# Shaping a nanobody interface on a Massilia DUF3293 protein

The starting design was a nanobody (VHH) that sat against its target, a DUF3293 domain-containing protein from unclassified Massilia, using its CDR loops and part of its framework. Every structure and outcome here came from computation, not experiment.

Target sequence: MDTAIPPETVAAYLAADFIVDADPSFVMHIGQRCDAIAALGASCCAFITACNPLGEPADAAINEQRQAAFAQTLTERGLTYRTGAGCDPKEEWPCEPSFLILDLPLAEAKTMGQTLKQNAIVWCGADLVPQLILLR

Starting nanobody: QVQLVESGGGLVQPRGSLRLSCAASGFSLRSARVSWYRQAPGKEREMVSTIVVSVGYTNYSDSVKGRFTISRDNAKNTVYLHMNSLKPEDTAVYYCNAVKSDLNPWGQGTQVTVSS

Predicted structure:
Amino acid sequence: MDTAIPPETVAAYLAADFIVDADPSFVMHIGQRCDAIAALGASCCAFITACNPLGEPADAAINEQRQAAFAQTLTERGLTYRTGAGCDPKEEWPCEPSFLILDLPLAEAKTMGQTLKQNAIVWCGADLVPQLILLR
Amino acid sequence: QVQLVESGGGLVQPRGSLRLSCAASGFSLRSARVSWYRQAPGKEREMVSTIVVSVGYTNYSDSVKGRFTISRDNAKNTVYLHMNSLKPEDTAVYYCNAVKSDLNPWGQGTQVTVSS
Repeated sequence: MDTAIPPETVAAYLAADFIVDADPSFVMHIGQRCDAIAALGASCCAFITACNPLGEPADAAINEQRQAAFAQTLTERGLTYRTGAGCDPKEEWPCEPSFLILDLPLAEAKTMGQTLKQNAIVWCGADLVPQLILLR
Repeated sequence: QVQLVESGGGLVQPRGSLRLSCAASGFSLRSARVSWYRQAPGKEREMVSTIVVSVGYTNYSDSVKGRFTISRDNAKNTVYLHMNSLKPEDTAVYYCNAVKSDLNPWGQGTQVTVSS
């Protein structure tokens, strides 16, 4: 896998909990079928954060501003989304507030993550298996 | 033993305040996402507020925004729901839920009743 992203960072993404607010809330894991996604009524979805561009930790207040601006963009585009967070089960890095965006095709999801200068996004198609998509 | 215990519910007059607590035992809330839900008689359960505990990022439903505040106390392994400007339509059983890895425990619920 050729990437500019550090291997330890890719490993952290692969091991993360991708939590989605729902009733009830559920967790996605890369490469594991997540049947709870089906209940959302979408053909595909993308899990994207505006926090910590390029994987560089930022102040929580700055990340809150980034997430608020991102949410406004989603609303202006007419996209339906759920709040969520990417979290480290080993608690070695703090959770990243995120959105699960419904019905966002892979090509558009990649563009969105690149605009937000993210290392990676998570994307899930009809097979209900979340995939790690490296952007660098 | 993984457990969440809610407390702090009760009877309160309109425009009053209450603080609900959700205390976790058997696991740490630090990398969890904790949510408060409520269910009024004859209605579907609804999410009220959420917190990403490690960073303190919060979200609120439109019905409680500006009146309720979710917060955490990591030393006590506890999340709170501060409820202000209470209305009769806030009457419900309030439940907390934590999501962490493959853990998804729920509390038993605590009754909040707002009456004139």

Residues are numbered sequentially along each chain, without an antibody numbering scheme. In the binder's CDR2, V52, S54, V55 and Y57 covered a patch that included target A85, P94, C95 and P97. Binder R33, R45 and K100 formed salt bridges with target D21, D23 and E91, respectively, and binder S101 hydrogen-bonded to target D17. Each round mutated the parent, meaning the best design so far, and was judged against it.

## The loops facing target P97 and E91

Round 1 combined Y57→I and K100→L, and the modelled interface deteriorated sharply. In the parent, binder Y57 lay against target E64, Q67 and P97, while binder K100 paired with target E91. The variant could not be placed reliably. Losing the ring, the charge or both may have been responsible, and neither mutation was kept.

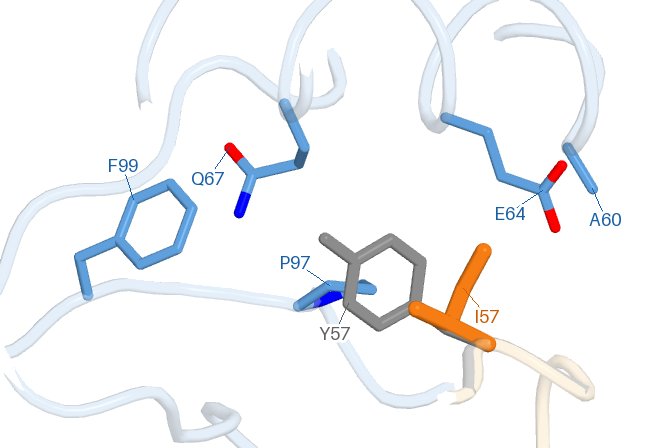
Y57→I near target E64, Q67 and P97, with the variant laid onto the parent's pose (old side chain gray, new one orange, target residues blue). Here and below, any dashes link polar atoms that lie close in one sampled model; the text counts only contacts that most of the models share.

In round 2, S28→G and R30→K left the modelled interface essentially unchanged. Both CDR1 residues had only grazed target E91. The lysine did likewise and the glycine made no consistent contact, while binder Y37 gained a hydrogen bond to the backbone of target S25. Little seemed to depend on either side chain, and the parent stayed.

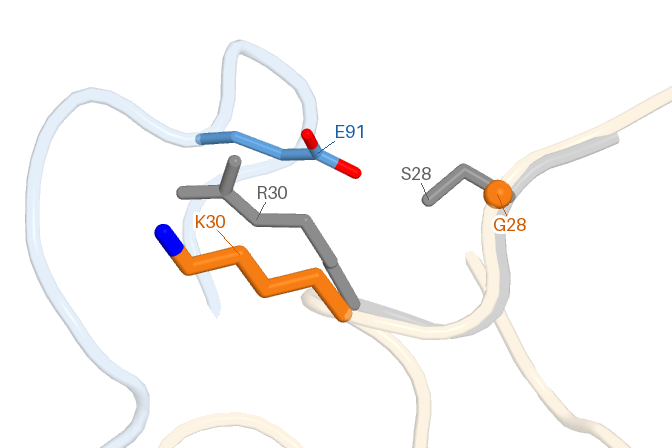
S28→G and R30→K beside target E91.

## CDR2 and its neighbours, from target D21 to C95

Round 3 tried T50→Y, and the modelled interface deteriorated greatly. Binder T50 had just reached target D21, and with tyrosine no dependable binding arrangement emerged. A large ring probably did not fit the space, and the mutation was dropped.

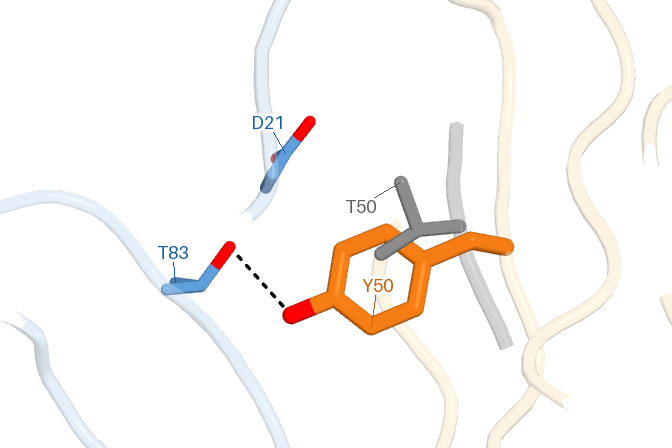
T50→Y with target D21 and T83.

Round 4 paired T50→N with S54→D, and the modelled interface improved greatly. Binder N50 hydrogen-bonded to target D21, as suits an amide facing a carboxylate. Binder D54 kept serine's contact with target P94 and its bond to the C95 backbone, and also rested against C95.

CDR1 adjusted too: binder S28 and R30 engaged target E91, while binder S31 left E91 for the backbone of target D88. Binder R33 lost its packing against target D21 and its bond to T83. Neither mutation could be credited alone, and both entered the new parent.

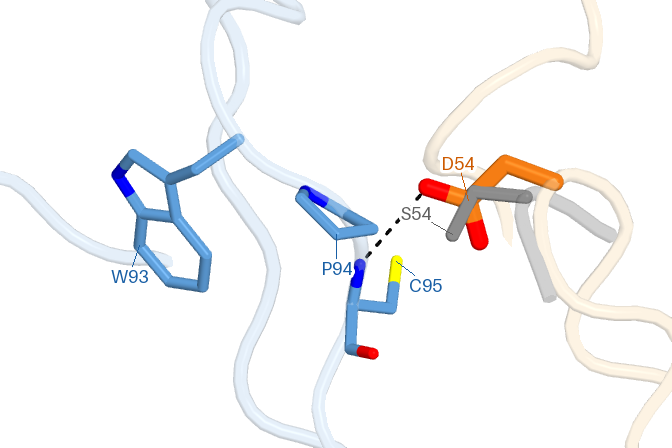
S54→D with target W93, P94 and C95.

With S31→I and R33→K in round 5, the modelled interface deteriorated. The nanobody sat differently. Position 31 exchanged its bond to the target D88 backbone for contact with P97, and position 33 moved from target I19 and D21 to touch C95 and form a salt bridge with E91. These new contacts apparently did not repay the rearrangement, and the parent was retained.

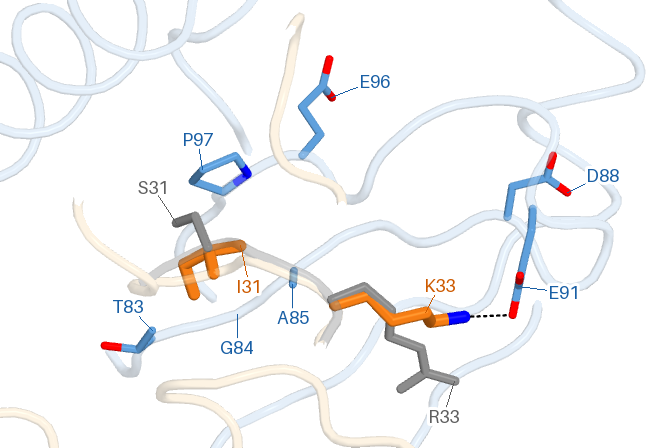
S31→I and R33→K near target D88, E91 and P97, with the old binder laid onto the new pose.

Round 6 made N50→T and D54→N, bringing a large deterioration in the modelled interface. Threonine gave up the hydrogen bond to target D21, and binder R30 stopped packing against target E91. Binder N54 preserved aspartate's contacts with target P94 and C95. The lost bond was a plausible cause, but so was the lost charge. Both mutations were discarded.

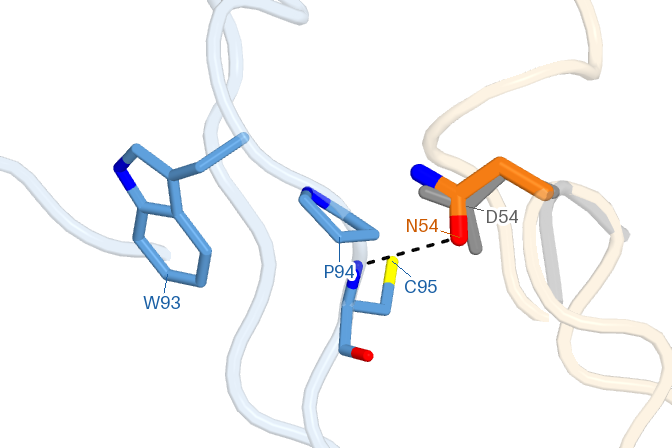
D54→N beside target W93, P94 and C95.

In round 7, D54→W alone made the modelled interface deteriorate severely. Tryptophan spread across target E91, W93 and P94 but lacked the hydrogen bond to the C95 backbone. A compact polar residue appeared to suit this loop better than a broad aromatic one, so D54 remained.

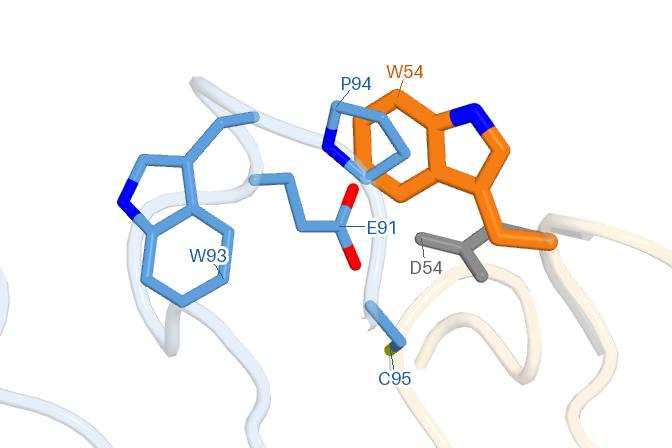
D54→W among target E91, W93, P94 and C95.

Round 8 combined D54→S and N59→D, and the modelled interface deteriorated. Serine still bonded to the target C95 backbone but no longer packed against that residue. Binder N59 had brushed target D21 and T83, whereas aspartate put a negative charge close to D21. Repulsion and looser packing could each have contributed, and the parent stood.

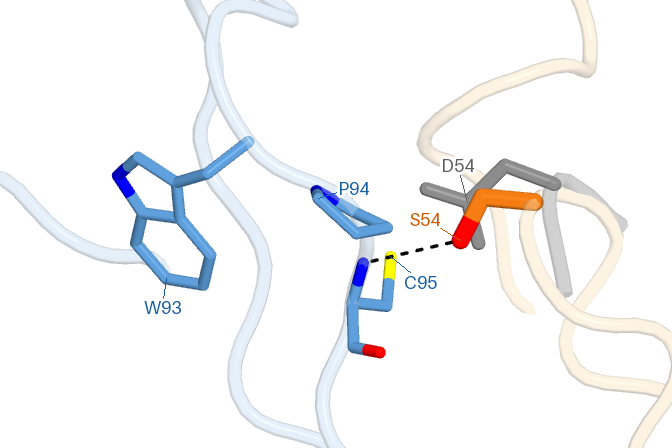
D54→S next to target W93, P94 and C95.

## CDR3 at target D17 and CDR2 at target P97

After S101→K in round 9, the modelled interface deteriorated. Serine had bonded to target D17 through both its backbone and its hydroxyl. Lysine kept the backbone bond but reached toward target P89, touching it and bonding to its backbone. No salt bridge with D17 formed, and the new contacts seemingly could not replace the hydroxyl. Serine was kept.

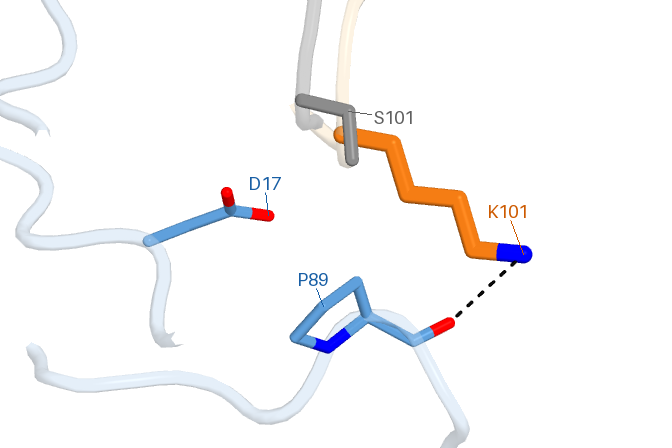
S101→K with target D17 and P89.

Round 10 brought Y57→W and K100→L, and the modelled interface deteriorated steeply. Tryptophan retained tyrosine's contacts with target E64 and P97 and added T83. Leucine lost the salt bridge to target E91 and only skimmed D17. That loss was the likelier cause, although K100→L was never tested alone. Neither mutation was carried forward.

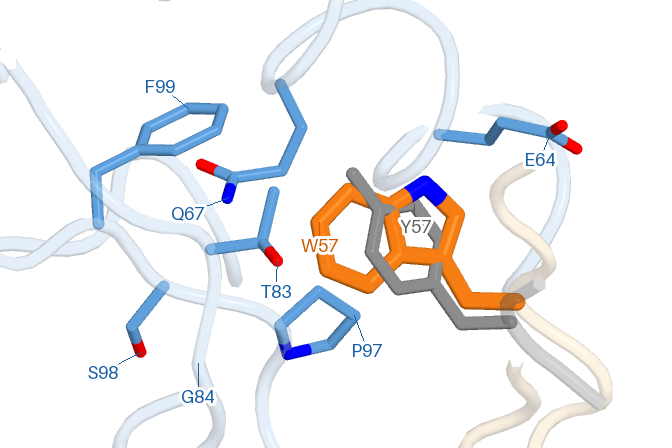
Y57→W near target E64, Q67, T83 and P97.

V55→T and Y57→R, in round 11, caused a large deterioration of the modelled interface. Binder V55 had lightly touched target A60, P94 and C95, and binder Y57 had rested on target E64 and P97. The variant had no trustworthy placement and was set aside. More polar side chains may have been a poor match for this proline-bearing patch.

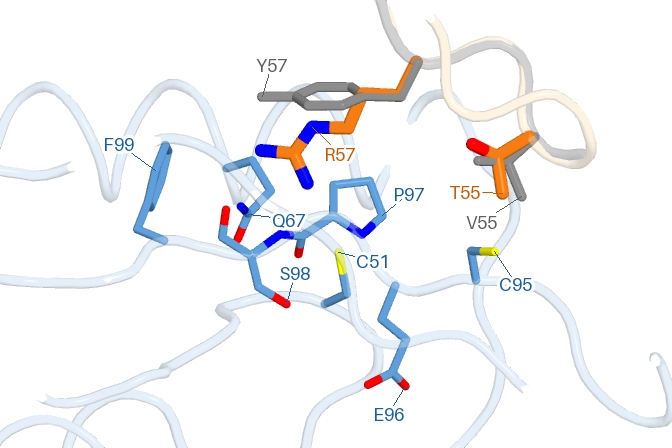
V55→T and Y57→R near target Q67, C95 and P97, with the variant laid onto the parent's pose.

Round 12 tested S101→V, and the modelled interface deteriorated sharply. The variant's position was too uncertain to read contacts from, but valine has no hydroxyl to offer target D17. Together with the lysine result, this suggested that serine's side-chain hydrogen bond mattered. The round 4 design remained the parent.

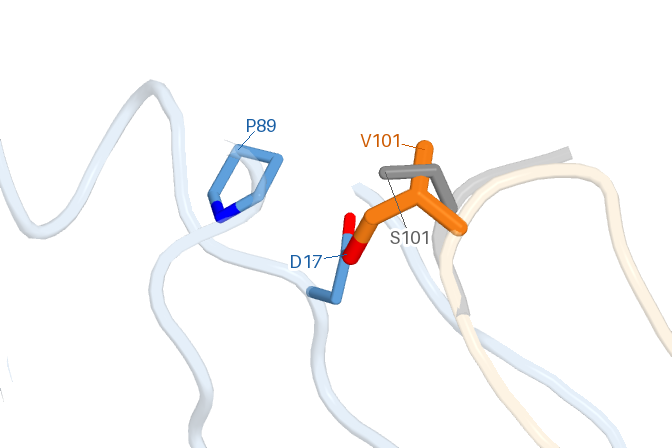
S101→V beside target D17 and P89.

## CDR1 and CDR2, between target E91 and I19

In round 13, R30→H made no appreciable difference to the modelled interface. Histidine still lay against target E91, without arginine's salt bridge or its bond to the E91 backbone. Meanwhile binder S31 replaced binder S28 as a hydrogen-bond partner for E91. Neighbouring residues may have compensated for one another, and R30 stayed.

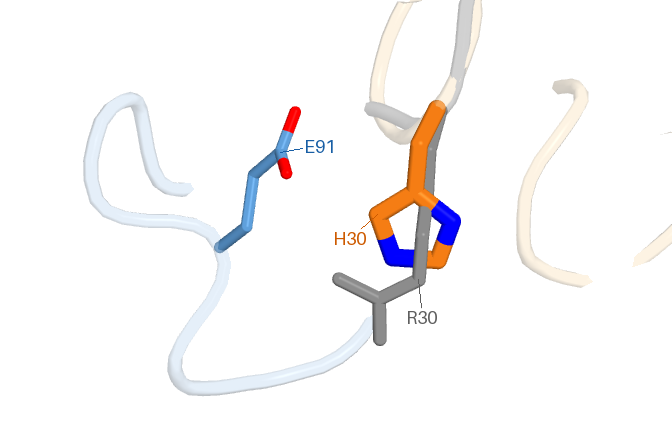
R30→H beside target E91.

Round 14 joined S31→N with N50→L, and the modelled interface deteriorated greatly. The parent's residues had hydrogen-bonded to the target D88 backbone and to target D21, respectively, but the variant found no reliable seat. Leucine would offer a nearby carboxylate only hydrocarbon, though the change at position 31 might also have hurt. Both were dropped.

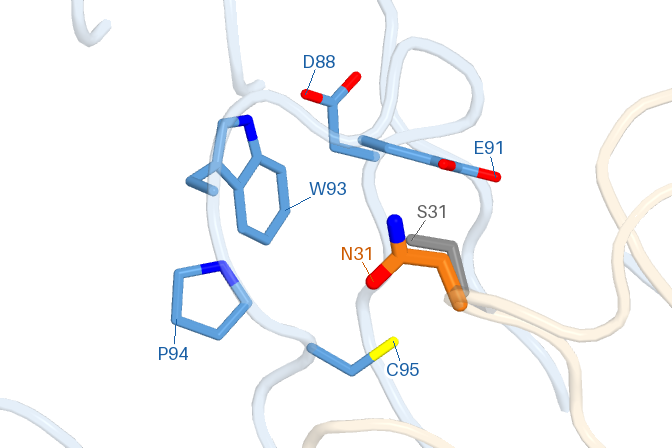
S31→N near target D88, E91 and C95, with the variant laid onto the parent's pose.

Round 15 tried R33→G, and the modelled interface improved. Arginine had leaned on target I19 and formed a salt bridge with D21, whereas glycine scarcely reached I19. Binder N50 also lost its bond to target D21, binder Y37 its bond to the target A22 backbone, and binder V99 its contact with I19.

In return, binder S31 packed against target E91 and bonded to it through backbone and side chain. These contacts did not fully explain the gain; perhaps removing a long side chain let CDR1 settle better. G33 was carried forward.

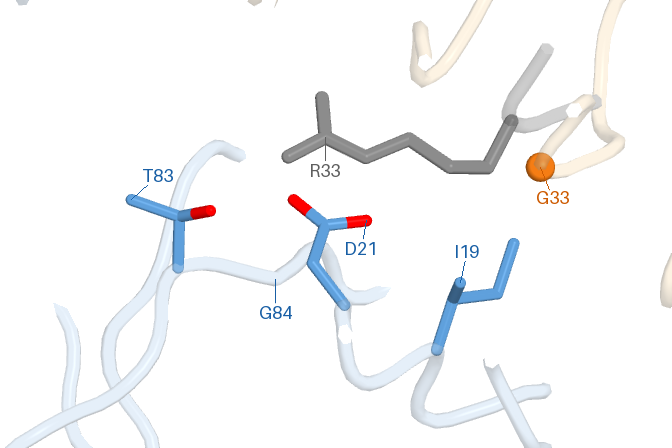
R33→G with target I19, D21, T83 and G84.

With V52→L in round 16, the modelled interface improved. Valine had touched target A85, while the longer leucine reached I19, D21 and G84, the surface that binder R33 had covered at the start. Binder V55 now packed against target A85 and E96, and binder Y37 bonded to target D23, although binder S35 and N59 lost bonds to target S25 and T83. Leucine plausibly filled room vacated by arginine, and it joined the parent.

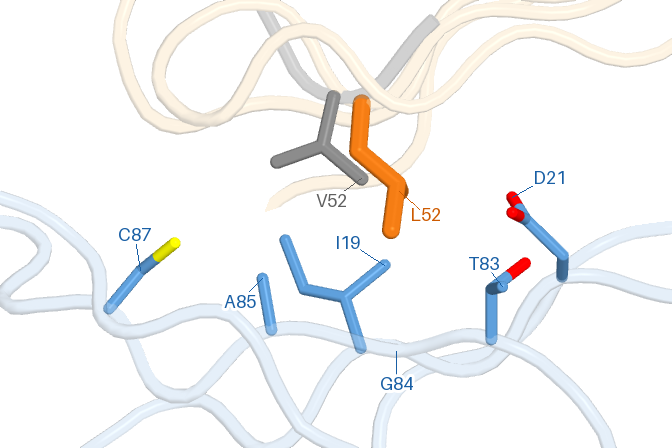
V52→L among target I19, D21, G84 and A85.

Round 17 combined S31→K and V55→H, and the modelled interface deteriorated severely. Lysine still touched target C87 and E91 and added C95, but traded serine's hydrogen bonds with E91 for bonding to the target W93 backbone. Histidine made no lasting contact where valine had nestled against target A85, C95, E96 and P97. Binder S28 and D54 also lost their bonds to target E91 and C95. Either mutation could have done the damage, and neither was kept.

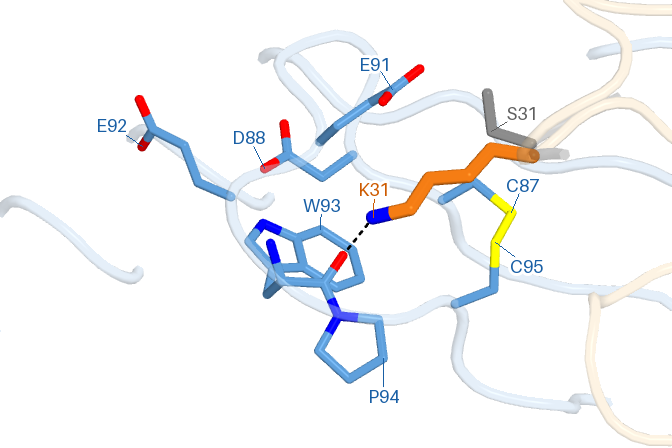
S31→K near target C87, E91, W93 and C95.

## The interface as a whole

The best design came from round 16 and carried R33→G, T50→N, V52→L and S54→D. Its modelled interface was greatly improved over the start and was predicted with confidence.

Final nanobody: QVQLVESGGGLVQPRGSLRLSCAASGFSLRSAGVSWYRQAPGKEREMVSNILVDVGYTNYSDSVKGRFTISRDNAKNTVYLHMNSLKPEDTAVYYCNAVKSDLNPWGQGTQVTVSS

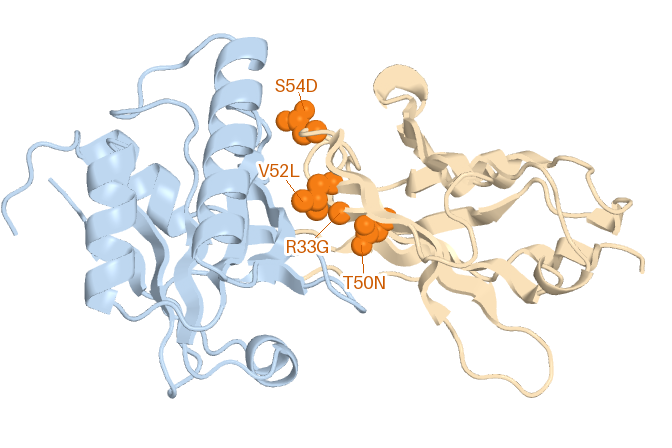
The final complex, with the target pale blue, the binder pale orange and side chains that differ from the start as orange spheres.

For this target, the predictions favored a nonpolar CDR2 surface: leucine at binder position 52 against target I19 and G84, valine at 55 against A85 and P97, and tyrosine at 57 against T83 and P97. Glycine was preferred to arginine at 33, despite the lost salt bridge. Asparagine at 50 and aspartate at 54 were favored as a pair, though only the aspartate kept its hydrogen bond, to the target C95 backbone, in the final model.

Around that surface, the favored designs gave the target's acidic residues polar partners: binder S31 and K100 for E91, S101 for D17, N59 for D21 and Y37 for D23. Binder positions 28 and 30 tolerated the substitutions tried.

The predictions argued against large aromatics at binder positions 50 and 54, and against giving up the hydroxyl at 101. Less certainly, because those mutations came in pairs, they disfavored larger residues at 31, polar ones at 55, replacing Y57, removing the charge at 100 and placing an acid beside target D21.